Interviewer: The target's only tryptophan sits on a helix, with a phenylalanine-bearing loop close by. What are we looking at?

Designer: An MbcA/ParS/Xre antitoxin family protein from Pseudomonadaceae, possibly just one domain of it. The binder is a nanobody, which reaches its target mainly through three loops, CDR1, CDR2 and CDR3.

Interviewer: Here are the two starting sequences.

Target: MPESGVAEHLEQVEALAIEVFGSRATALAWLASPNFALDGRTPHSLCTTILGALQVRRLLRSIEYGGVL
Starting nanobody: QVKLEESGGGSVQTGGSLRLTCAASGRTSSIDVMGWFRQAPGKEREFVSGIKLSSGTTGYADSVKGRFTISRDNAKNTVDLQMNSLKPEDTAIYYCAAFDPRLGSFMPEAVLYWGQGTQVTVSS

Backbone model:
């Protein structure tokens, strides 16, 4: 069962990903794909908790600002 | 620009082994994440394995975990894929890929450079 408030954080993650990648299709593919910065987990799988969603948001902001993971 | 060249493909029987090599040349100083995709007839290109050259961190698709091993030789600018216990389902064109290191992702959209591909055929 997701934590209370996780749906709001998931919406924020999805919106940020679309903004960062400039495409809904690319954002959704990224969210569904294993990520080496997340030990092979998908960003979407972390969004079942508030802390996981916040971790994904930080990753997206790192990408937005040109950071290397 | 960067050029990726695959070698080591071929035909083997079920249970056999092959070793693929990808050699990177050109402006390789910007490359930190490399790996392999494969595409079977009638299917979409799928991730197989990847490696971060600077740390040696690896990733594998579930379908190949325990059977395939990715490794690097930074002095030669090569990445190898050792494929053991091959199955007919492993039959595909295997493509070397260099990934955008900023994305963290092994999705095809994160690939900056593709190789031309090498055929692997596993007969029953």
């Amino acid at each position: 069962m997701p934590e209370s408030g996780v749906a709001e954080h998931l919406e924020q993650v999805e919106a940020l990903a679309i903004e960062v990648f400039g495409s809904r299709a690319t954002a959704l593919a990224w969210l569904a794909s294993p990520n080496f910065a997340l030990d092979g987990r998908t960003p979407h799988s972390l969004c079942t908790t508030i802390l996981g969603a916040l971790q994904v948001r930080r990753l997206l902001r790192s990408i937005e600002y040109g950071g290397v993971l | 620009q960067v050029k990726l060249e695959e070698s080591g493909g071929g035909s083997v029987q079920t249970g056999g082994s092959l070793r693929l090599t990808c050699a990177a040349s050109g402006r390789t100083s910007s490359i930190d994440v490399m790996g392999w995709f494969r595409q079977a007839p009638g299917k979409e290109r799928e991730f197989v394995s990847g490696i971060k050259l600077s740390s040696g961190t690896t990733g594998y698709a579930d379908s190949v975990k325990g059977r395939f091993t990715i490794s690097r030789d930074n002095a030669k600018n090569t990445v190898d894929l050792q494929m053991n216990s091959l199955k007919p389902e492993d039959t595909a064109i295997y493509y070397c890929a260099a990934f955008d290191p900023r994305l963290g992702s092994f999705m095809p959209e994160a690939v900056l450079y593709w190789g031309q591909g090498t055929q692997v055929t596993v007969s029953s």

Designer: Nothing here is measured: structures and outcomes alike are computed, with binding predicted from how a model rates the interface. For the starting parent, the model finds no placement it trusts. Each mutant is compared with the parent, and an edit is kept only if the mutant is predicted to be better.

Interviewer: Start in CDR2, with p.Lys52Val. A long, charged side chain becomes a short, greasy one.

Designer: It is predicted to be neutral, so the parent stays. Lys52 has no trusted contacts beforehand, while Val52 packs against the target's Phe36. That is a sensible hydrophobic pairing, but probably too small a gain to matter alone.

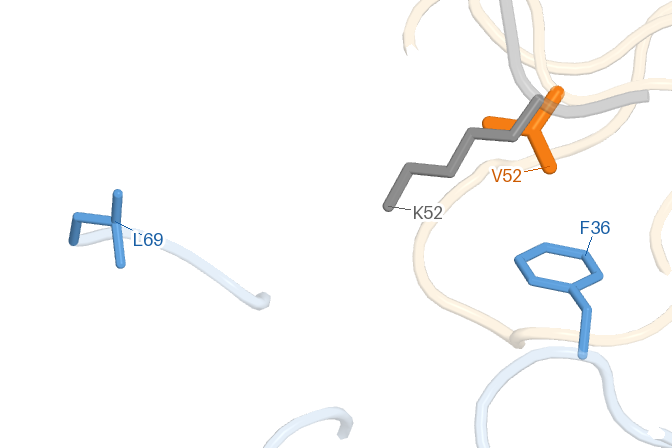
Close-up of p.Lys52Val, with the old side chain gray, the new one orange and the target's Phe36 and Leu69 blue. Each close-up shows one of several predicted models, with close polar atoms joined by dashes; only those that persist from model to model count as bonds in the text.

Interviewer: Now CDR3, and p.Gly104Glu. Glycine has no side chain; glutamate brings a negative charge.

Designer: The edit is predicted to be deleterious, and the parent is unchanged. Neither version has a dependable pose, so contacts can't explain the drop. One inference is that a charge is poorly matched to a site rich in hydrophobic residues.

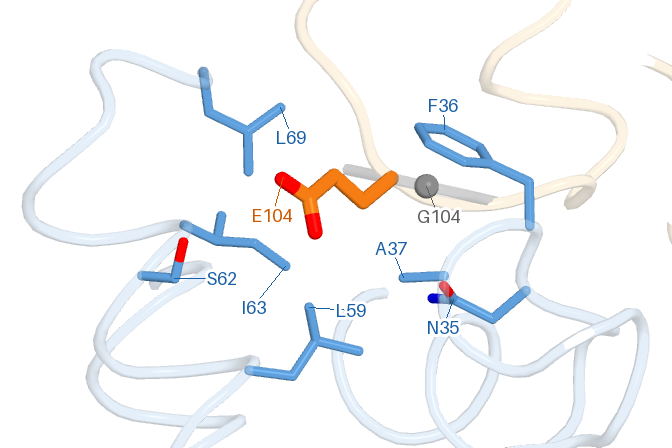
Close-up of p.Gly104Glu, with the target's Asn35, Phe36, Ala37, Leu59, Ser62, Ile63 and Leu69.

Interviewer: Two positions back in CDR3, p.Arg102Thr swaps a long positive side chain for a small polar one.

Designer: Predicted affinity barely moves, and the parent carries on. Neither residue is placed reliably, so the model gives no contact-based reason. It only suggests that the arginine's charge isn't essential in this parent.

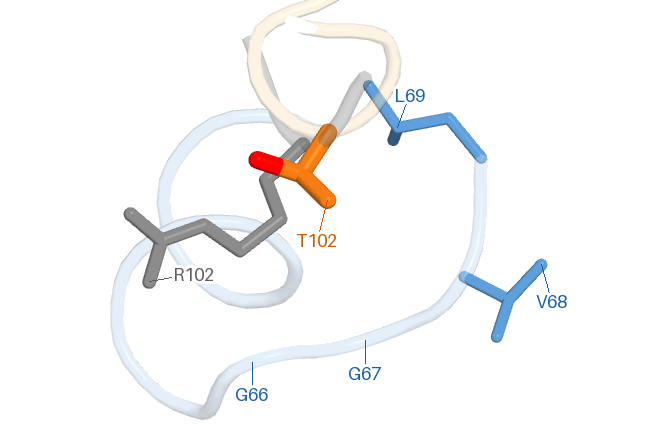
Close-up of p.Arg102Thr, with the target's Gly66, Gly67, Val68 and Leu69.

Interviewer: And p.Ser105Glu, also in CDR3? A small polar residue becomes a larger, charged one.

Designer: That is predicted to diminish binding, so Ser105 is retained. There is no reliable pose on either side of the edit. The added bulk or the charge could be at fault, and this mutant can't separate them.

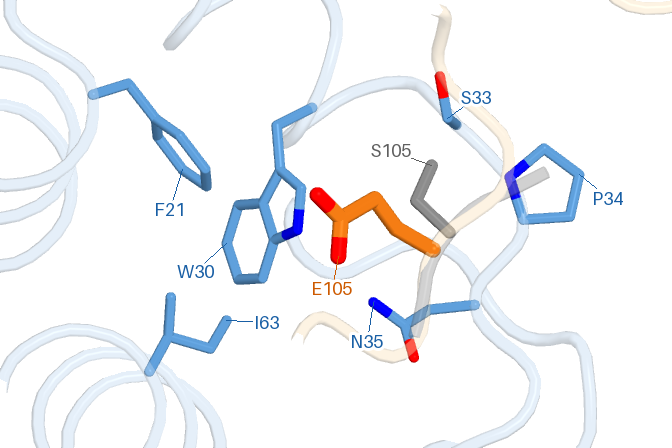
Close-up of p.Ser105Glu, with the target's Phe21, Trp30, Ser33, Pro34, Asn35 and Ile63.

Interviewer: Over to CDR1, where p.Val33Lys puts a positive charge in place of a compact hydrophobic residue.

Designer: Predicted affinity falls, and the parent keeps its valine. The model trusts neither placement. Still, losing a hydrophobic side chain for a charged one plausibly costs something beside a greasy surface.

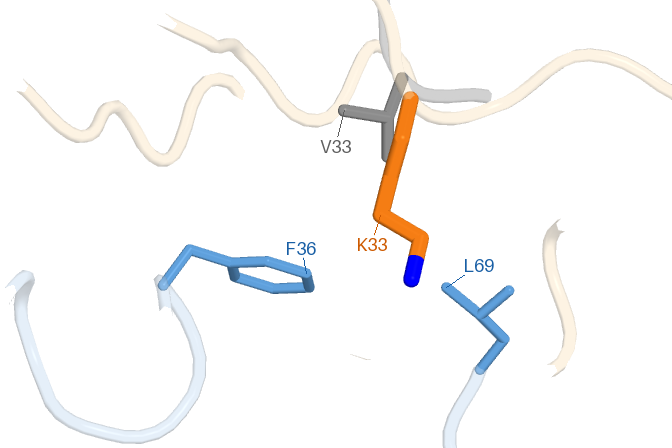
Close-up of p.Val33Lys, with the target's Phe36 and Leu69.

Interviewer: Back to position 105 with the opposite charge: p.Ser105Arg.

Designer: This mutant, too, is predicted to be deleterious, and the parent stands. Again no contacts can be trusted before or after. Since both charges do worse than serine, the sign of the charge is unlikely to be the whole problem; size may count as well.

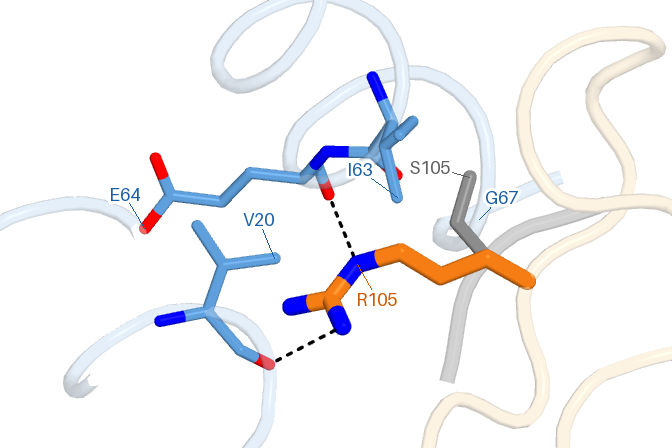
Close-up of p.Ser105Arg, the old binder laid onto the new pose, with the target's Val20, Ile63, Glu64 and Gly67.

Interviewer: What about p.Gly104Ile, which offers position 104 a branched hydrophobic side chain instead of a charge?

Designer: It is predicted to diminish binding, leaving Gly104 in the parent. Isoleucine gains no dependable contact. So greasiness alone doesn't seem to be enough at this position.

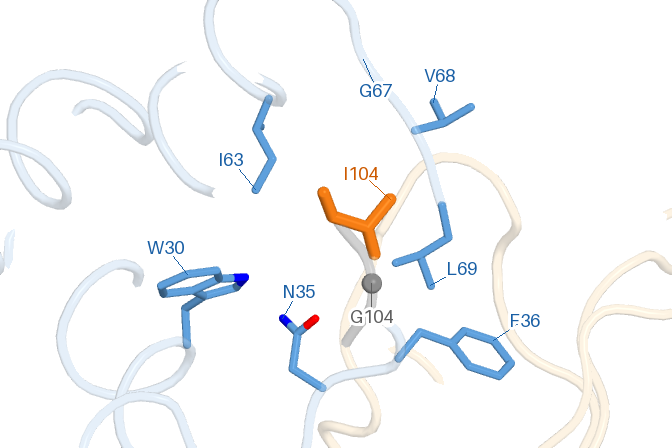
Close-up of p.Gly104Ile, with the target's Trp30, Asn35, Phe36, Ile63, Gly67, Val68 and Leu69.

Interviewer: Further along CDR3, p.Met107Ile trades a long, flexible hydrophobic residue for a branched one.

Designer: Predicted binding is essentially unchanged, so the methionine remains. Neither side chain is confidently placed. Both are hydrophobic and similar in size, which may be why the swap is tolerated.

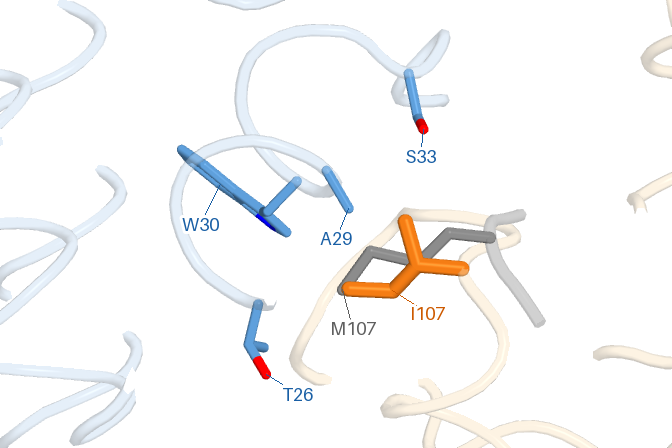
Close-up of p.Met107Ile, with the target's Thr26, Ala29, Trp30 and Ser33.

Interviewer: Then p.Glu109Trp, still in CDR3: a charged side chain gives way to the largest aromatic one.

Designer: The edit is predicted to be deleterious, and the parent keeps Glu109. With no reliable pose for either residue, the contacts are silent. Perhaps the tryptophan is simply too bulky here.

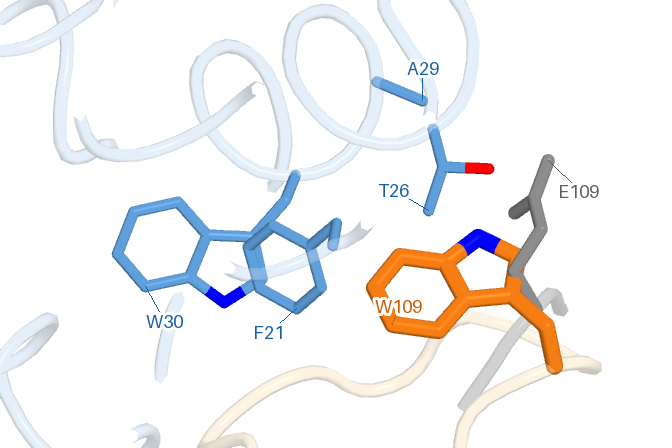
Close-up of p.Glu109Trp, with the target's Phe21, Thr26, Ala29 and Trp30.

Interviewer: Position 103 is next, with p.Leu103Glu. A hydrophobic CDR3 residue becomes a negatively charged one.

Designer: Predicted affinity falls, so Leu103 stays. Neither the leucine nor the glutamate has a trusted placement. The likely cost is swapping a greasy side chain for a charge.

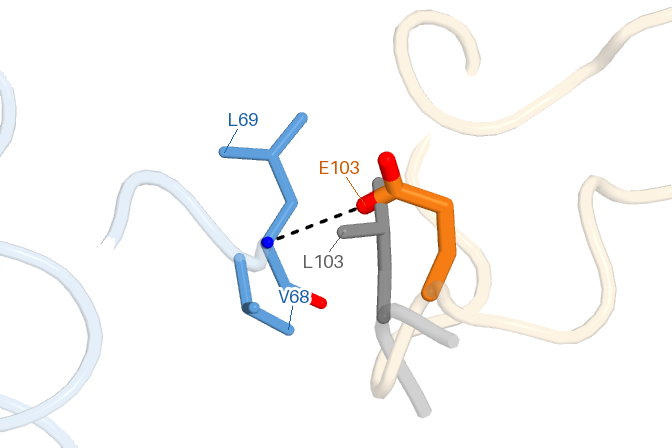
Close-up of p.Leu103Glu, the old binder laid onto the new pose, with the target's Val68 and Leu69.

Interviewer: Same position, but p.Leu103Phe keeps it hydrophobic and makes it aromatic.

Designer: This one is predicted to be neutral, and the parent is kept. Contacts do appear: Phe103 packs against the target's Phe21 and Trp30, and its backbone hydrogen-bonds to Trp30 and Asn35. Why that brings no predicted gain, the contacts don't say.

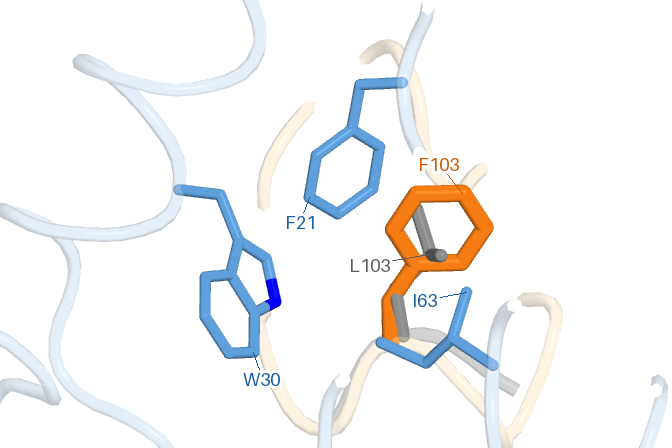
Close-up of p.Leu103Phe, with the target's Phe21, Trp30 and Ile63.

Interviewer: Now p.Pro108Glu in CDR3, where a rigid proline is replaced by a flexible, charged residue.

Designer: No real change is predicted, and Pro108 is retained. Glu108 settles into no lasting contact with the target. A side chain that isn't engaged would be expected to have little direct effect.

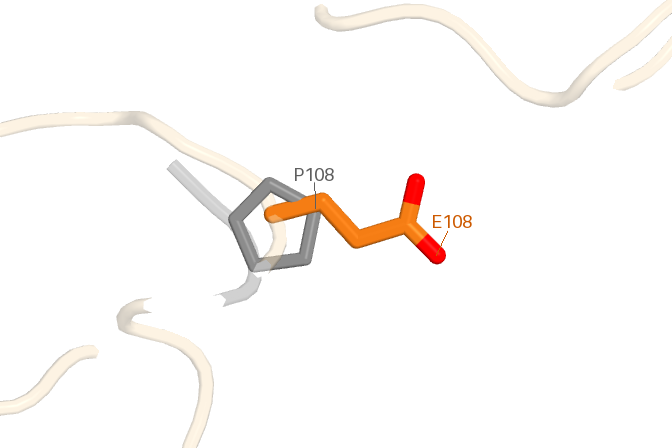
Close-up of p.Pro108Glu; no target residue is close enough to be drawn.

Interviewer: Position 105 again, with p.Ser105His, a ring that is polar but less strongly charged than arginine.

Designer: It is predicted to be deleterious, and the parent holds on to its serine. There is still no dependable pose to consult. Glutamate, arginine and histidine are all larger than serine, so a limit on size would fit all three results.

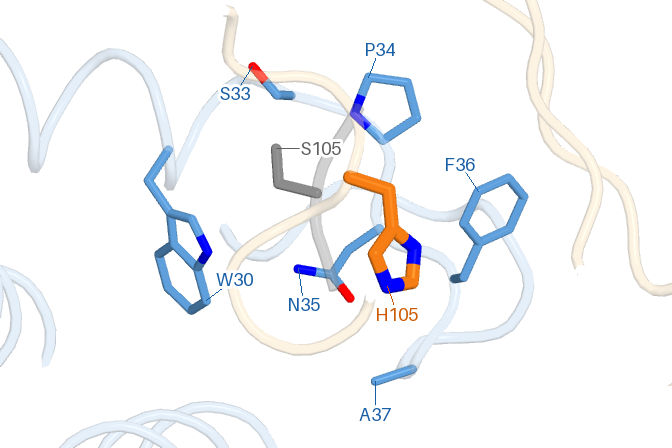
Close-up of p.Ser105His, with the target's Trp30, Ser33, Pro34, Asn35, Phe36 and Ala37.

Interviewer: And p.Leu103Tyr, an aromatic ring at 103 with a hydroxyl added?

Designer: Predicted binding stays level, so the parent is still the starting design. Tyr103 makes the same contacts as Phe103 did: packing on the target's Phe21 and Trp30, plus backbone hydrogen bonds to Trp30 and Asn35. The extra hydroxyl adds no listed contact.

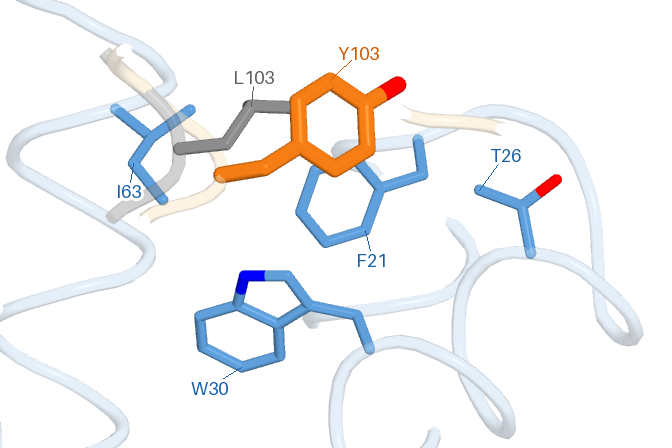
Close-up of p.Leu103Tyr, with the target's Phe21, Thr26, Trp30 and Ile63.

Interviewer: Take p.Gly104Tyr. Here the bare glycine gains an aromatic ring and a hydroxyl.

Designer: The edit is predicted to boost binding by a large margin, and this mutant becomes the new parent. Where Gly104 had no trusted contacts, Tyr104 packs against the target's Phe36, Ala37, Leu59 and Ile63 and hydrogen-bonds to Ser62. Its backbone also hydrogen-bonds to Asn35 and to the backbone of Phe36. Tyrosine probably suits this spot because it is both greasy and polar, which neither glutamate nor isoleucine is.

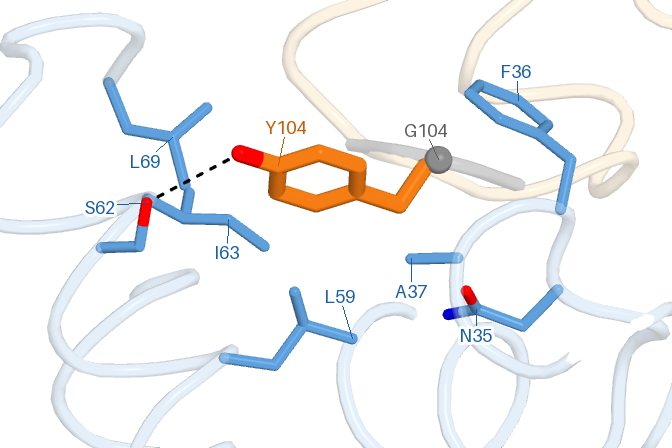
Close-up of p.Gly104Tyr, with the target's Asn35, Phe36, Ala37, Leu59, Ser62, Ile63 and Leu69.

Interviewer: With Tyr104 in the parent, p.Pro101Val changes a residue near the start of CDR3.

Designer: It is predicted to be neutral, and the Tyr104 parent continues. Pro101 only grazes the target's Phe36, and so does Val101. Elsewhere, Tyr104 picks up packing against Ser62, with no predicted benefit. A residue at the edge of the contact probably has little to offer either way.

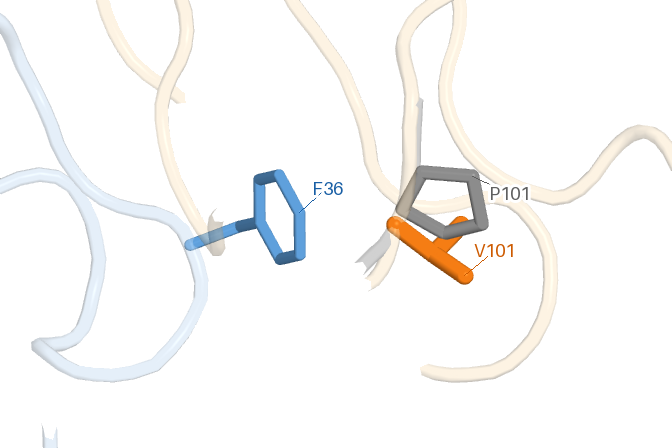
Close-up of p.Pro101Val, with the target's Phe36.

Interviewer: On the same parent, p.Met107Val shortens a hydrophobic side chain.

Designer: Predicted affinity falls steeply, so Met107 stays. In this parent the methionine packs against the target's Phe21, Ala29 and Trp30; with valine, the model no longer has a pose it trusts. Valine is still hydrophobic, so the likely loss is reach. Isoleucine was neutral here, but in the earlier parent, so the two results aren't directly comparable.

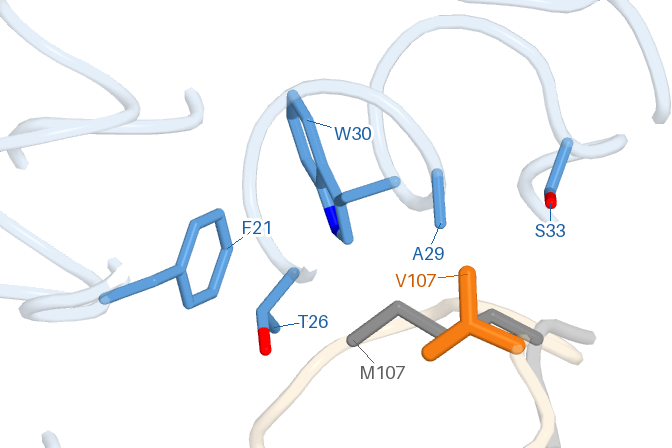
Close-up of p.Met107Val, with the target's Phe21, Thr26, Ala29, Trp30 and Ser33.

Interviewer: And p.Pro108Leu, which exchanges the proline for a flexible hydrophobic residue?

Designer: This edit is predicted to be beneficial, and it joins Tyr104 in the parent. Neither Pro108 nor Leu108 keeps a steady contact with the target, so the contacts don't explain the gain. An indirect effect on the loop is possible, but that is a guess.

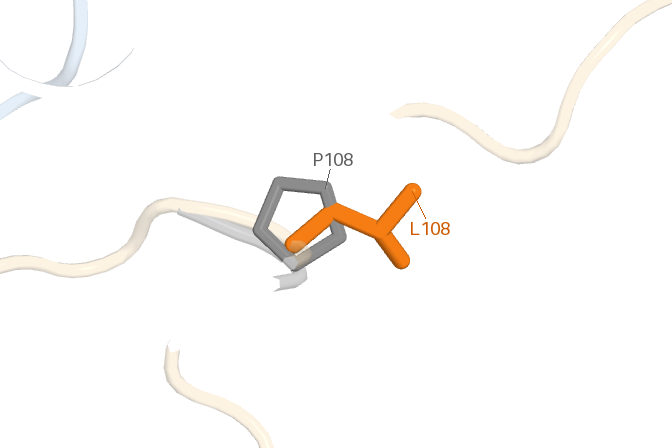
Close-up of p.Pro108Leu; no target residue is close enough to be drawn.

Interviewer: Which design comes out on top?

Designer: The one carrying p.Gly104Tyr and p.Pro108Leu. It is predicted to be far better than the starting nanobody, and the model now trusts its pose.

Final nanobody: QVKLEESGGGSVQTGGSLRLTCAASGRTSSIDVMGWFRQAPGKEREFVSGIKLSSGTTGYADSVKGRFTISRDNAKNTVDLQMNSLKPEDTAIYYCAAFDPRLYSFMLEAVLYWGQGTQVTVSS

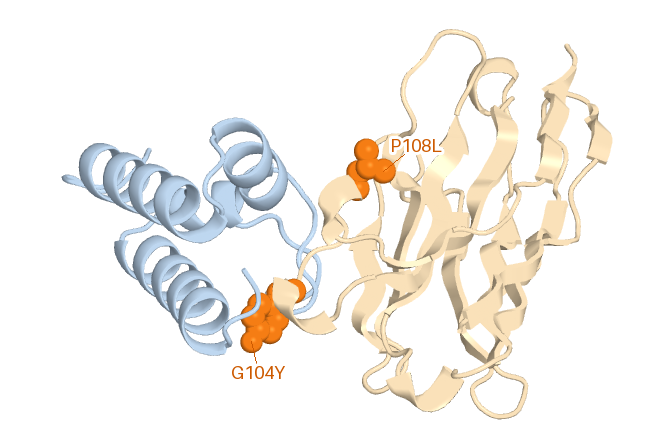
The whole final complex, target pale blue and binder pale orange, with the side chains that differ from the start as orange spheres.

Interviewer: So what does this target want from a binder?

Designer: The predictions favor a CDR3 that covers the hydrophobic patch around Trp30 and Phe36. Position 104 is the anchor, and it wants tyrosine: a ring for Phe36, Ala37, Leu59 and Ile63, and a hydroxyl for Ser62. Glutamate and isoleucine are both predicted to be worse than even glycine there.

Position 107 wants a long hydrophobic side chain. Methionine packs on Ala29 and Trp30 in the final model, and valine is best avoided. At 103, stay hydrophobic: leucine, phenylalanine and tyrosine rank alike, while glutamate does worse. Leu103 packs on Val68, and its backbone hydrogen-bonds to Trp30.

Interviewer: And the rest of the surface?

Designer: Phe106 packs on the target's Pro34 and Phe36, and its backbone pairs with that of Pro34. Framework Phe47 also packs on Pro34, and Thr57 on Phe36 and Asp39. None of those three was varied, so their importance is only inferred. Val33 and Lys52 both pack on Phe36; lysine is disfavored at 33, whereas 52 accepts lysine or valine.

Keep serine at 105, where every larger polar replacement is predicted to hurt, and avoid tryptophan at 109. Positions 101 and 102 look tolerant, though Arg102 does pack on Val68 in the final model. Leucine is favored at 108, for reasons the contacts leave open.